Biochemist: The target is a DUF2288 domain-containing protein from a Porticoccaceae bacterium: MDDLRDHLNLETGKISWRELQKHYAAGNVMAVCKGADLIEIAIAFHEDKRSRVESWLSDKTLFEIDDQLALKLHETDAEHWAVVIPPFVLVQET

The starting nanobody, numbered sequentially along its chain, is: QVQLQESGGGLVQAGGSLRLSCAASGSDEIFISMGWYRQAPGKQREFVAISRNELIIYAGSVKGRFTISRDNAKNTVYLQMNSLEPEDTAVYYCNVWDRSSGYWGQGTQVTVSA

Modelled complex:
């Protein structure tokens, strides 16, 4: 568990919305609200923890970026932390 | 080379049902993820449902109406679509991943008439 967290931290990088947009256009992006632990959520995806992921979706900690939000993020070229757990790219605004 | 064959699309009236299938061939690889995406005219592609072993995720707009399942022995993923709405009209794409690479199907049209 600690080794996986460290590994995912090292694989987490900064990406601008300009770069993230192609992944969004492909339907692969899931967003994590500010203040939540991106790496904890990435671990749950990696370990297939269905009930944890469903809980975060239900309370909107984890969410899809709709077209309105995507337009706003495009206008600001917002920077995100990103970690890849195929098929998804998990992102959180810096 | 991995090849994906989608089937089950078509025209259906609102409230109806369709079942999509996608069979993967051309590899002995075990796919960690099999799923469905869709793209309506003028919109970005969006995920619909993903099955990654015990992790199953649905887009909010289809949760409760669509059910994903897979048959790993046949490398086939299914999407049962119930209570279809005109807003579900799109080209539906199969997407599968082995450990390192993602593969896309050609797409199958689903049209839901009012």
């Amino acid at each position: 568990m600690d080794d996986l967290r460290d590994h995912l931290n090292l694989e987490t990088g900064k990406i601008s919305w300009r770069e993230l947009q192609k992944h969004y256009a492909a339907g692969n992006v899931m967003a994590v609200c500010k203040g939540a632990d991106l790496i904890e959520i990435a671990i749950a995806f990696h370990e297939d923890k269905r009930s944890r992921v469903e809980s975060w979706l239900s309370d909107k900690t984890l969410f899809e970026i709709d077209d309105q939000l995507a337009l706003k993020l495009h206008e600001t070229d917002a920077e995100h932390w990103a970690v890849v757990i195929p098929p998804f790219v998990l992102v959180q605004e810096t | 080379q991995v090849q994906l064959q989608e089937s089950g699309g078509g025209l259906v009236q609102a409230g109806g049902s369709l079942r999509l299938s996608c069979a993967a061939s051309g590899s002995d690889e075990i796919f960690i993820s099999m799923g469905w995406y869709r793209q309506a005219p003028g919109k970005q592609r969006e995920f619909v449902a993903i099955s990654r072993n015990e992790l199953i995720i649905y887009a909010g707009s289809v949760k409760g109406r669509f059910t994903i399942s897979r048959d790993n022995a046949k490398n086939t993923v299914y999407l049962q679509m119930n209570s279809l709405e005109p807003e579900d009209t799109a080209v539906y794409y199969c997407n599968v991943w082995d450990r390192s690479s993602g593969y896309w199907g050609q797409g199958t049209q689903v049209t839901v008439s009012a």

Where do they meet?

Structural biologist: The binder's CDR2 lies against target F45, D48, R50, V53 and P86 to F88, with CDR3's W97 on the two prolines. Its framework meets target A25 to N28, M30 and E64. These structures and binding outcomes are computational estimates, and none has been measured. Each trial edits the best design so far, the incumbent.

Biochemist: What is your verdict on R52H, E54K, L55K and A59Y: help, hindrance or neither?

Structural biologist: A large predicted hindrance, with no reliable pose. Among these CDR2 residues, R52 hydrogen-bonds to the target backbone and pairs with target D48, while L55 packs against target F45 and V53. Either loss could matter.

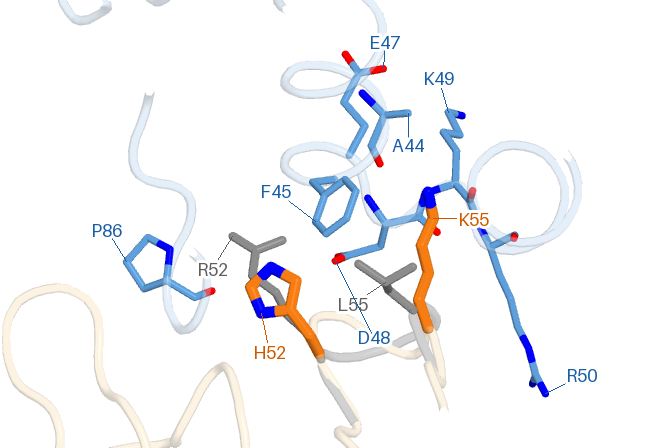
R52H and L55K overlaid on the earlier pose near target F45, D48 and P86, with old side chains gray, new ones orange and target residues blue. These views use one predicted model apiece and draw its polar contacts as dashes; the description keeps to bonds found in a majority of the models.

Biochemist: Which way does binding move with I56R?

Structural biologist: Upward in the prediction, making this the incumbent. CDR2's I56 rests on target R50, which the arginine only grazes. Binder E54 gains packing on target D48, but R52 loses its salt bridge and I57 its contact with target V53. These shifts don't readily explain the gain.

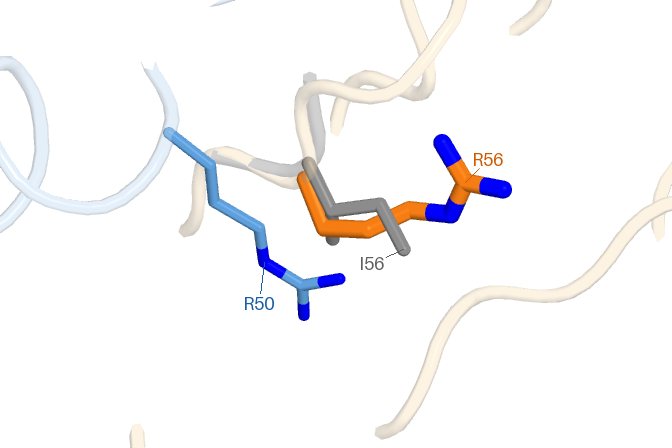
I56R beside target R50.

Biochemist: Do I50W, R52N and A59H make the association less stable?

Structural biologist: Yes, far less, as modelled, and the pose is uncertain. CDR2's I50 fits against target P87 and F88, where tryptophan may be too bulky. Asparagine may also fall short of R52's backbone partners.

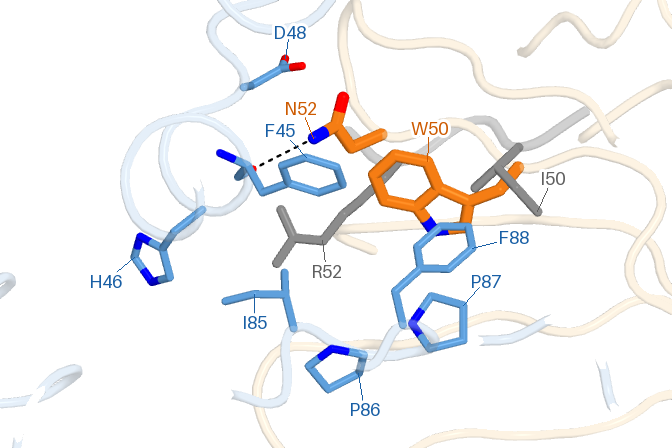
R52N and I50W near target F45, P86, P87 and F88.

Biochemist: Is I57L a help or a hindrance?

Structural biologist: A large predicted hindrance, leaving no convincing pose. CDR2's I57 packs against target F45 and F88. Leucine is equally large and oily but branches farther from the backbone, so shape probably matters here.

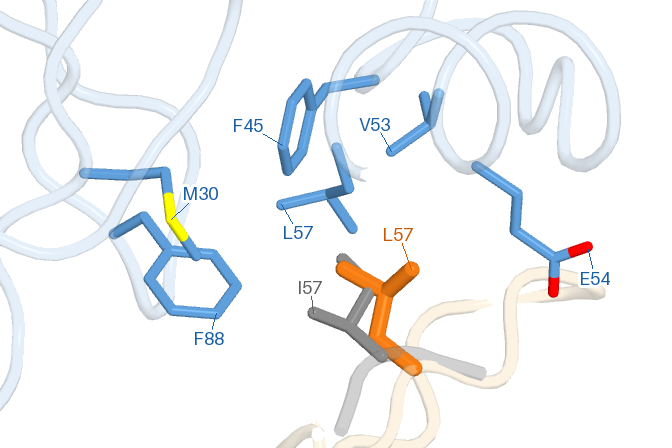
I57L near target F45, V53 and F88.

Biochemist: Which direction for R52Q, L55R and A59R?

Structural biologist: Sharply downward in the prediction, with no settled pose. Glutamine shortens R52's reach, and arginine replaces L55's hydrophobic packing with a positive charge near target R50. Neither can be blamed alone.

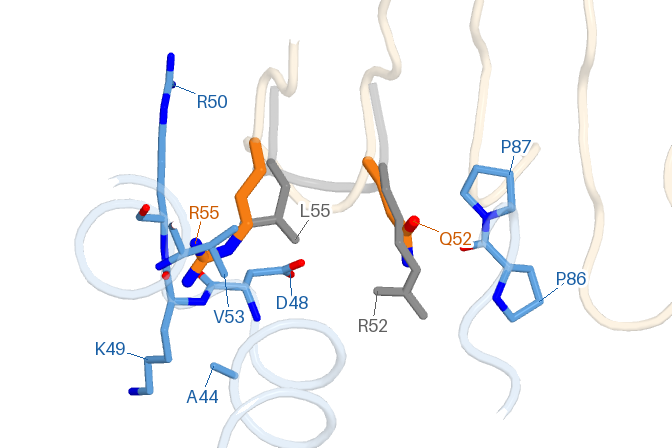
L55R and R52Q overlaid on the earlier pose near target D48, R50 and P86.

Biochemist: Do I32P, L55P, I57V and W97F weaken the association?

Structural biologist: Yes, greatly, by prediction, and no dependable pose emerges. CDR1's I32 only brushes target P86, but the other edits shrink packing residues, including W97 on target P86 and P87. Proline may also distort the loops.

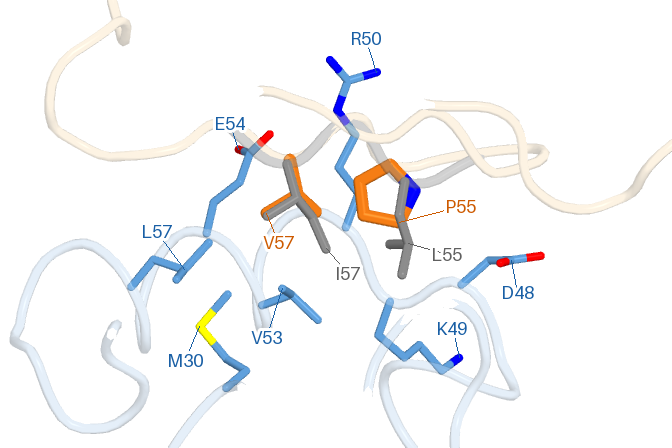
L55P and I57V overlaid on the earlier pose near target R50, V53 and L57.

Biochemist: Your verdict on S33T, I50L, N53T and L55S?

Structural biologist: A large predicted hindrance, without a trustworthy pose. Serine offers little of L55's hydrophobic surface, and leucine reshapes the contact with target P87 and F88, though neither effect is isolated.

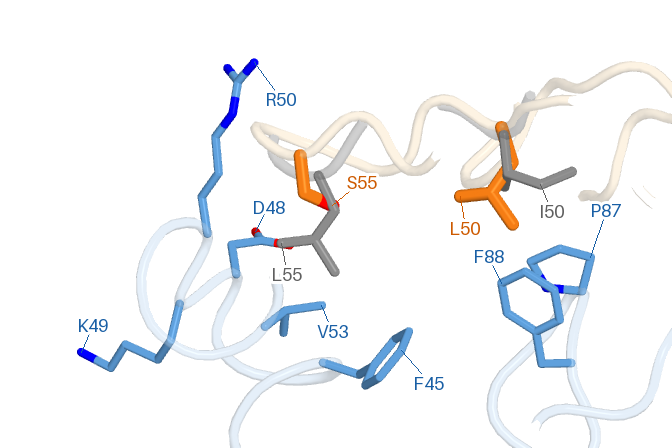
L55S and I50L near target F45, V53, P87 and F88.

Biochemist: Where does binding go with S33A, N53T and A59G?

Structural biologist: Steeply down in the prediction, although a pose survives. In CDR2, T53 trades packing on target D48 for a backbone hydrogen bond, and R52 regains its salt bridge. Positions 33 and 59 remain marginal. However, framework R45 loses its backbone bond to target G27, and F47 its packing on target E64, which may explain the drop.

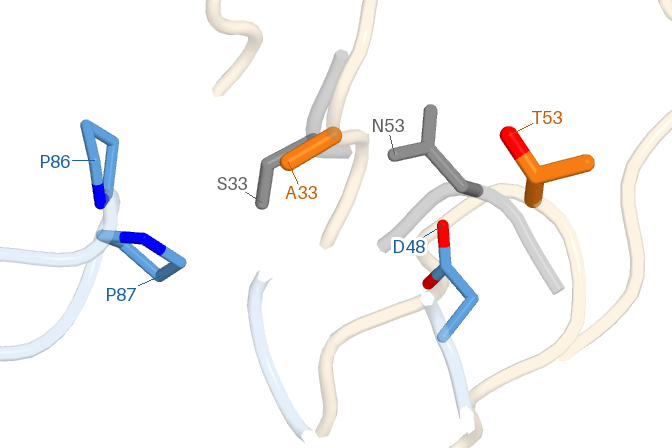
S33A and N53T near target D48, P86 and P87.

Biochemist: Does R52K make the association less stable?

Structural biologist: Yes, much less, as computed. Lysine keeps the hydrogen bond to target F45's backbone and adds a salt bridge to target D48, but loses the bond to target P86 and the packing on I85. Binder E54's packing goes too. Arginine's forked tip apparently bridges two backbone segments in a way charge alone cannot.

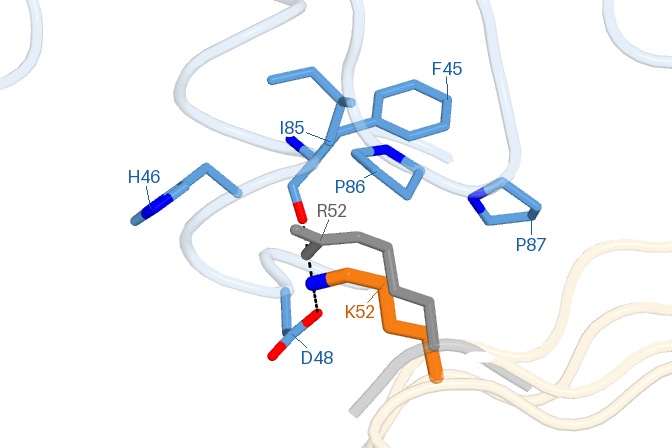
R52K near target F45, D48, I85 and P86.

Biochemist: Help, hindrance or neither for R52H, E54H and L55Q?

Structural biologist: A large predicted hindrance, with the pose unresolved. Histidine probably cannot span R52's backbone partners, and glutamine brings a polar group toward target F45 and V53.

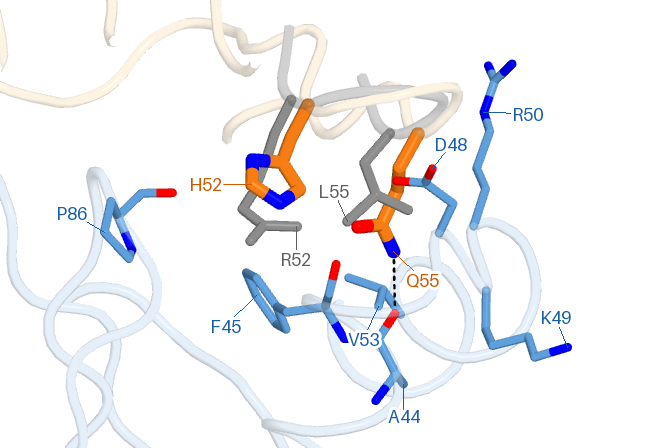
R52H and L55Q near target F45, V53 and P86.

Biochemist: Which direction for N53R, E54R and L55I?

Structural biologist: Upward, as modelled, giving a new incumbent. Both CDR2 arginines keep their predecessors' packing on target D48. R53 adds a hydrogen bond to target H46's backbone, and R54's backbone bonds to D48. I55 retains leucine's partners, while binder I57 gains target L57. The gain belongs to the three edits together.

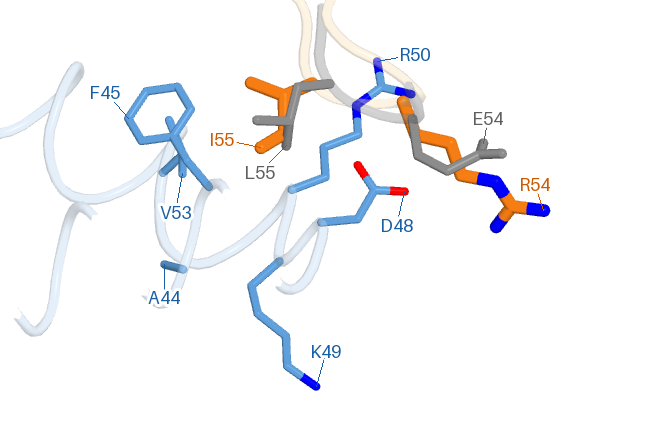
L55I and E54R near target F45, D48, R50 and V53.

Biochemist: Does S33W destabilize the association?

Structural biologist: Yes, severely, by prediction, and no credible pose remains. CDR1's S33 just skims target P86 and P87, so there may be no room for a large ring.

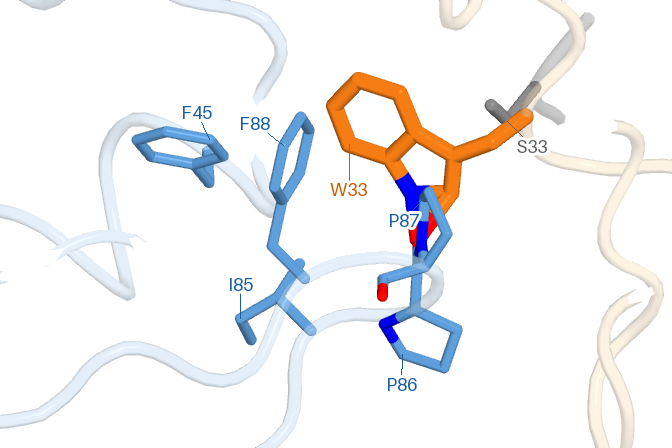
S33W near target P86, P87 and F88.

Biochemist: Your verdict on I32L, R56I, R99D and S101T?

Structural biologist: A predicted help, and the new incumbent. Restoring I56 replaces a like-charge encounter with target R50 by packing. L32 grazes target P86, CDR3 positions 99 and 101 make no lasting contact, and framework Y37 loses its hydrogen bond to target N28. Since I56R helped earlier, the surrounding changes may matter, and the reversal can't take sole credit.

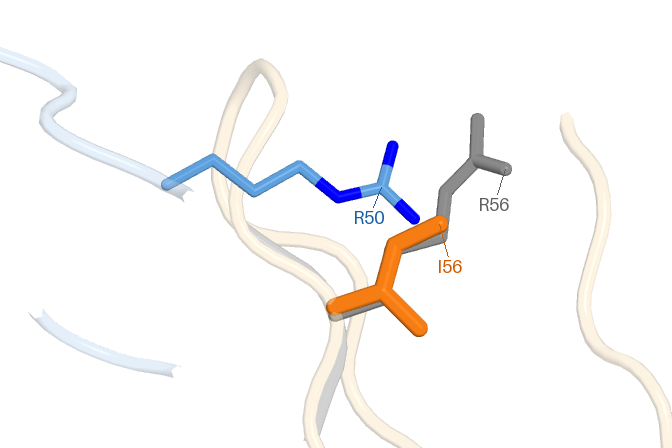
R56I beside target R50.

Biochemist: Which way for R52I, R53H, I57M and W97F?

Structural biologist: Far downward in the prediction, with no reliable pose. Isoleucine's side chain cannot make R52's hydrogen bonds, and the packing on target D48, F88 and the prolines is altered simultaneously.

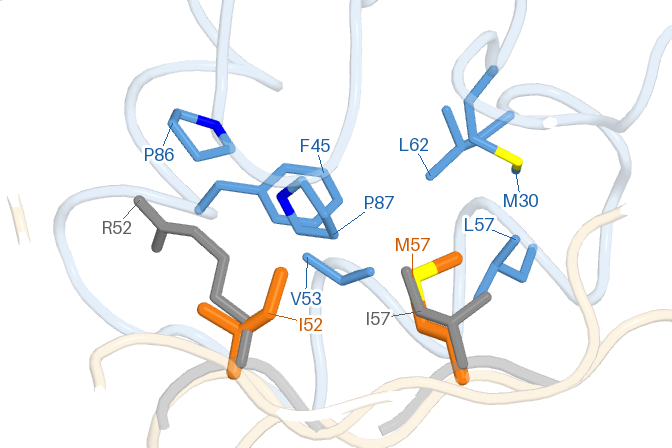
R52I and I57M overlaid on the earlier pose near target F45, L57 and P86.

Biochemist: Do R54K, I57Q, Y58N and A59R make the association less stable?

Structural biologist: Yes, much less, as modelled, leaving the pose uncertain. Y58 and A59 hardly reach target E64. Polar glutamine against target F45, L57 and F88 is a plausible cause, though untested alone.

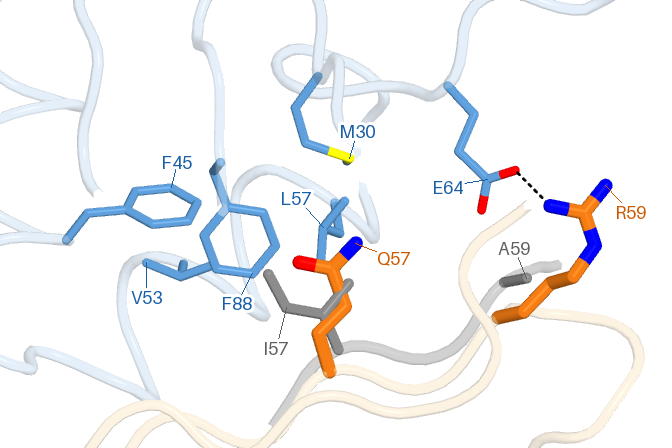
I57Q and A59R near target F45, L57, E64 and F88.

Biochemist: Help or hindrance for L32F, S33F, I50K and R54Y?

Structural biologist: A large predicted hindrance, with no convincing pose. Lysine puts a charge against nonpolar target P87 and F88, and phenylalanine at 33 may crowd the prolines. R54's charge goes as well.

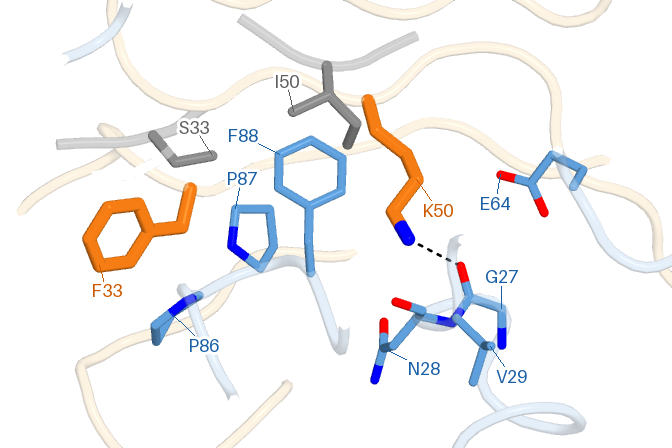
I50K and S33F near target P86, P87 and F88.

Biochemist: And the direction for R54E?

Structural biologist: No real predicted change, so the incumbent stays. The salt bridge to target D48 disappears, but the backbone hydrogen bond and packing persist, suggesting that charge matters little here.

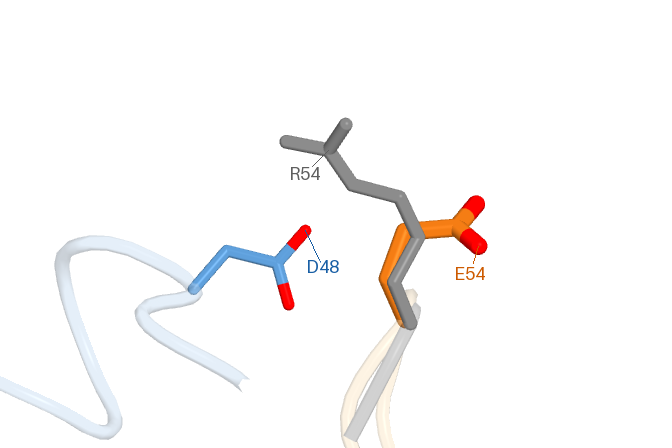
R54E beside target D48.

Biochemist: Which design is best overall?

Structural biologist: The one carrying I32L, N53R, E54R, L55I, R99D and S101T, predicted to bind far better than the start, with a confidently modelled interface: QVQLQESGGGLVQAGGSLRLSCAASGSDEIFLSMGWYRQAPGKQREFVAISRRRIIIYAGSVKGRFTISRDNAKNTVYLQMNSLEPEDTAVYYCNVWDDSTGYWGQGTQVTVSA

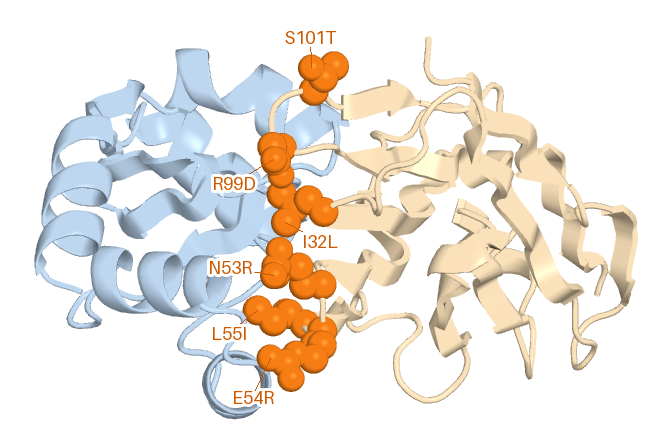
The final complex, target pale blue and binder pale orange, with side chains that differ from the start as orange spheres.

Biochemist: What does this target want from a binder?

Structural biologist: The predictions favor arginine at binder position 52, bridging the backbones of target F45 and P86, and isoleucine at 57, against target F45, L57 and F88. They favor a small residue at 33 and, on evidence from combined edits, hydrophobic I50, leucine or isoleucine at 55, and W97 on the prolines. Framework R45, F47 and G60 supply further backbone bonds and packing. Position 54 accepts arginine or glutamate, while the preference at 56 seems to depend on context. Avoid bulk at 33, polar groups in the hydrophobic contacts, and even conservative swaps at 52 and 57.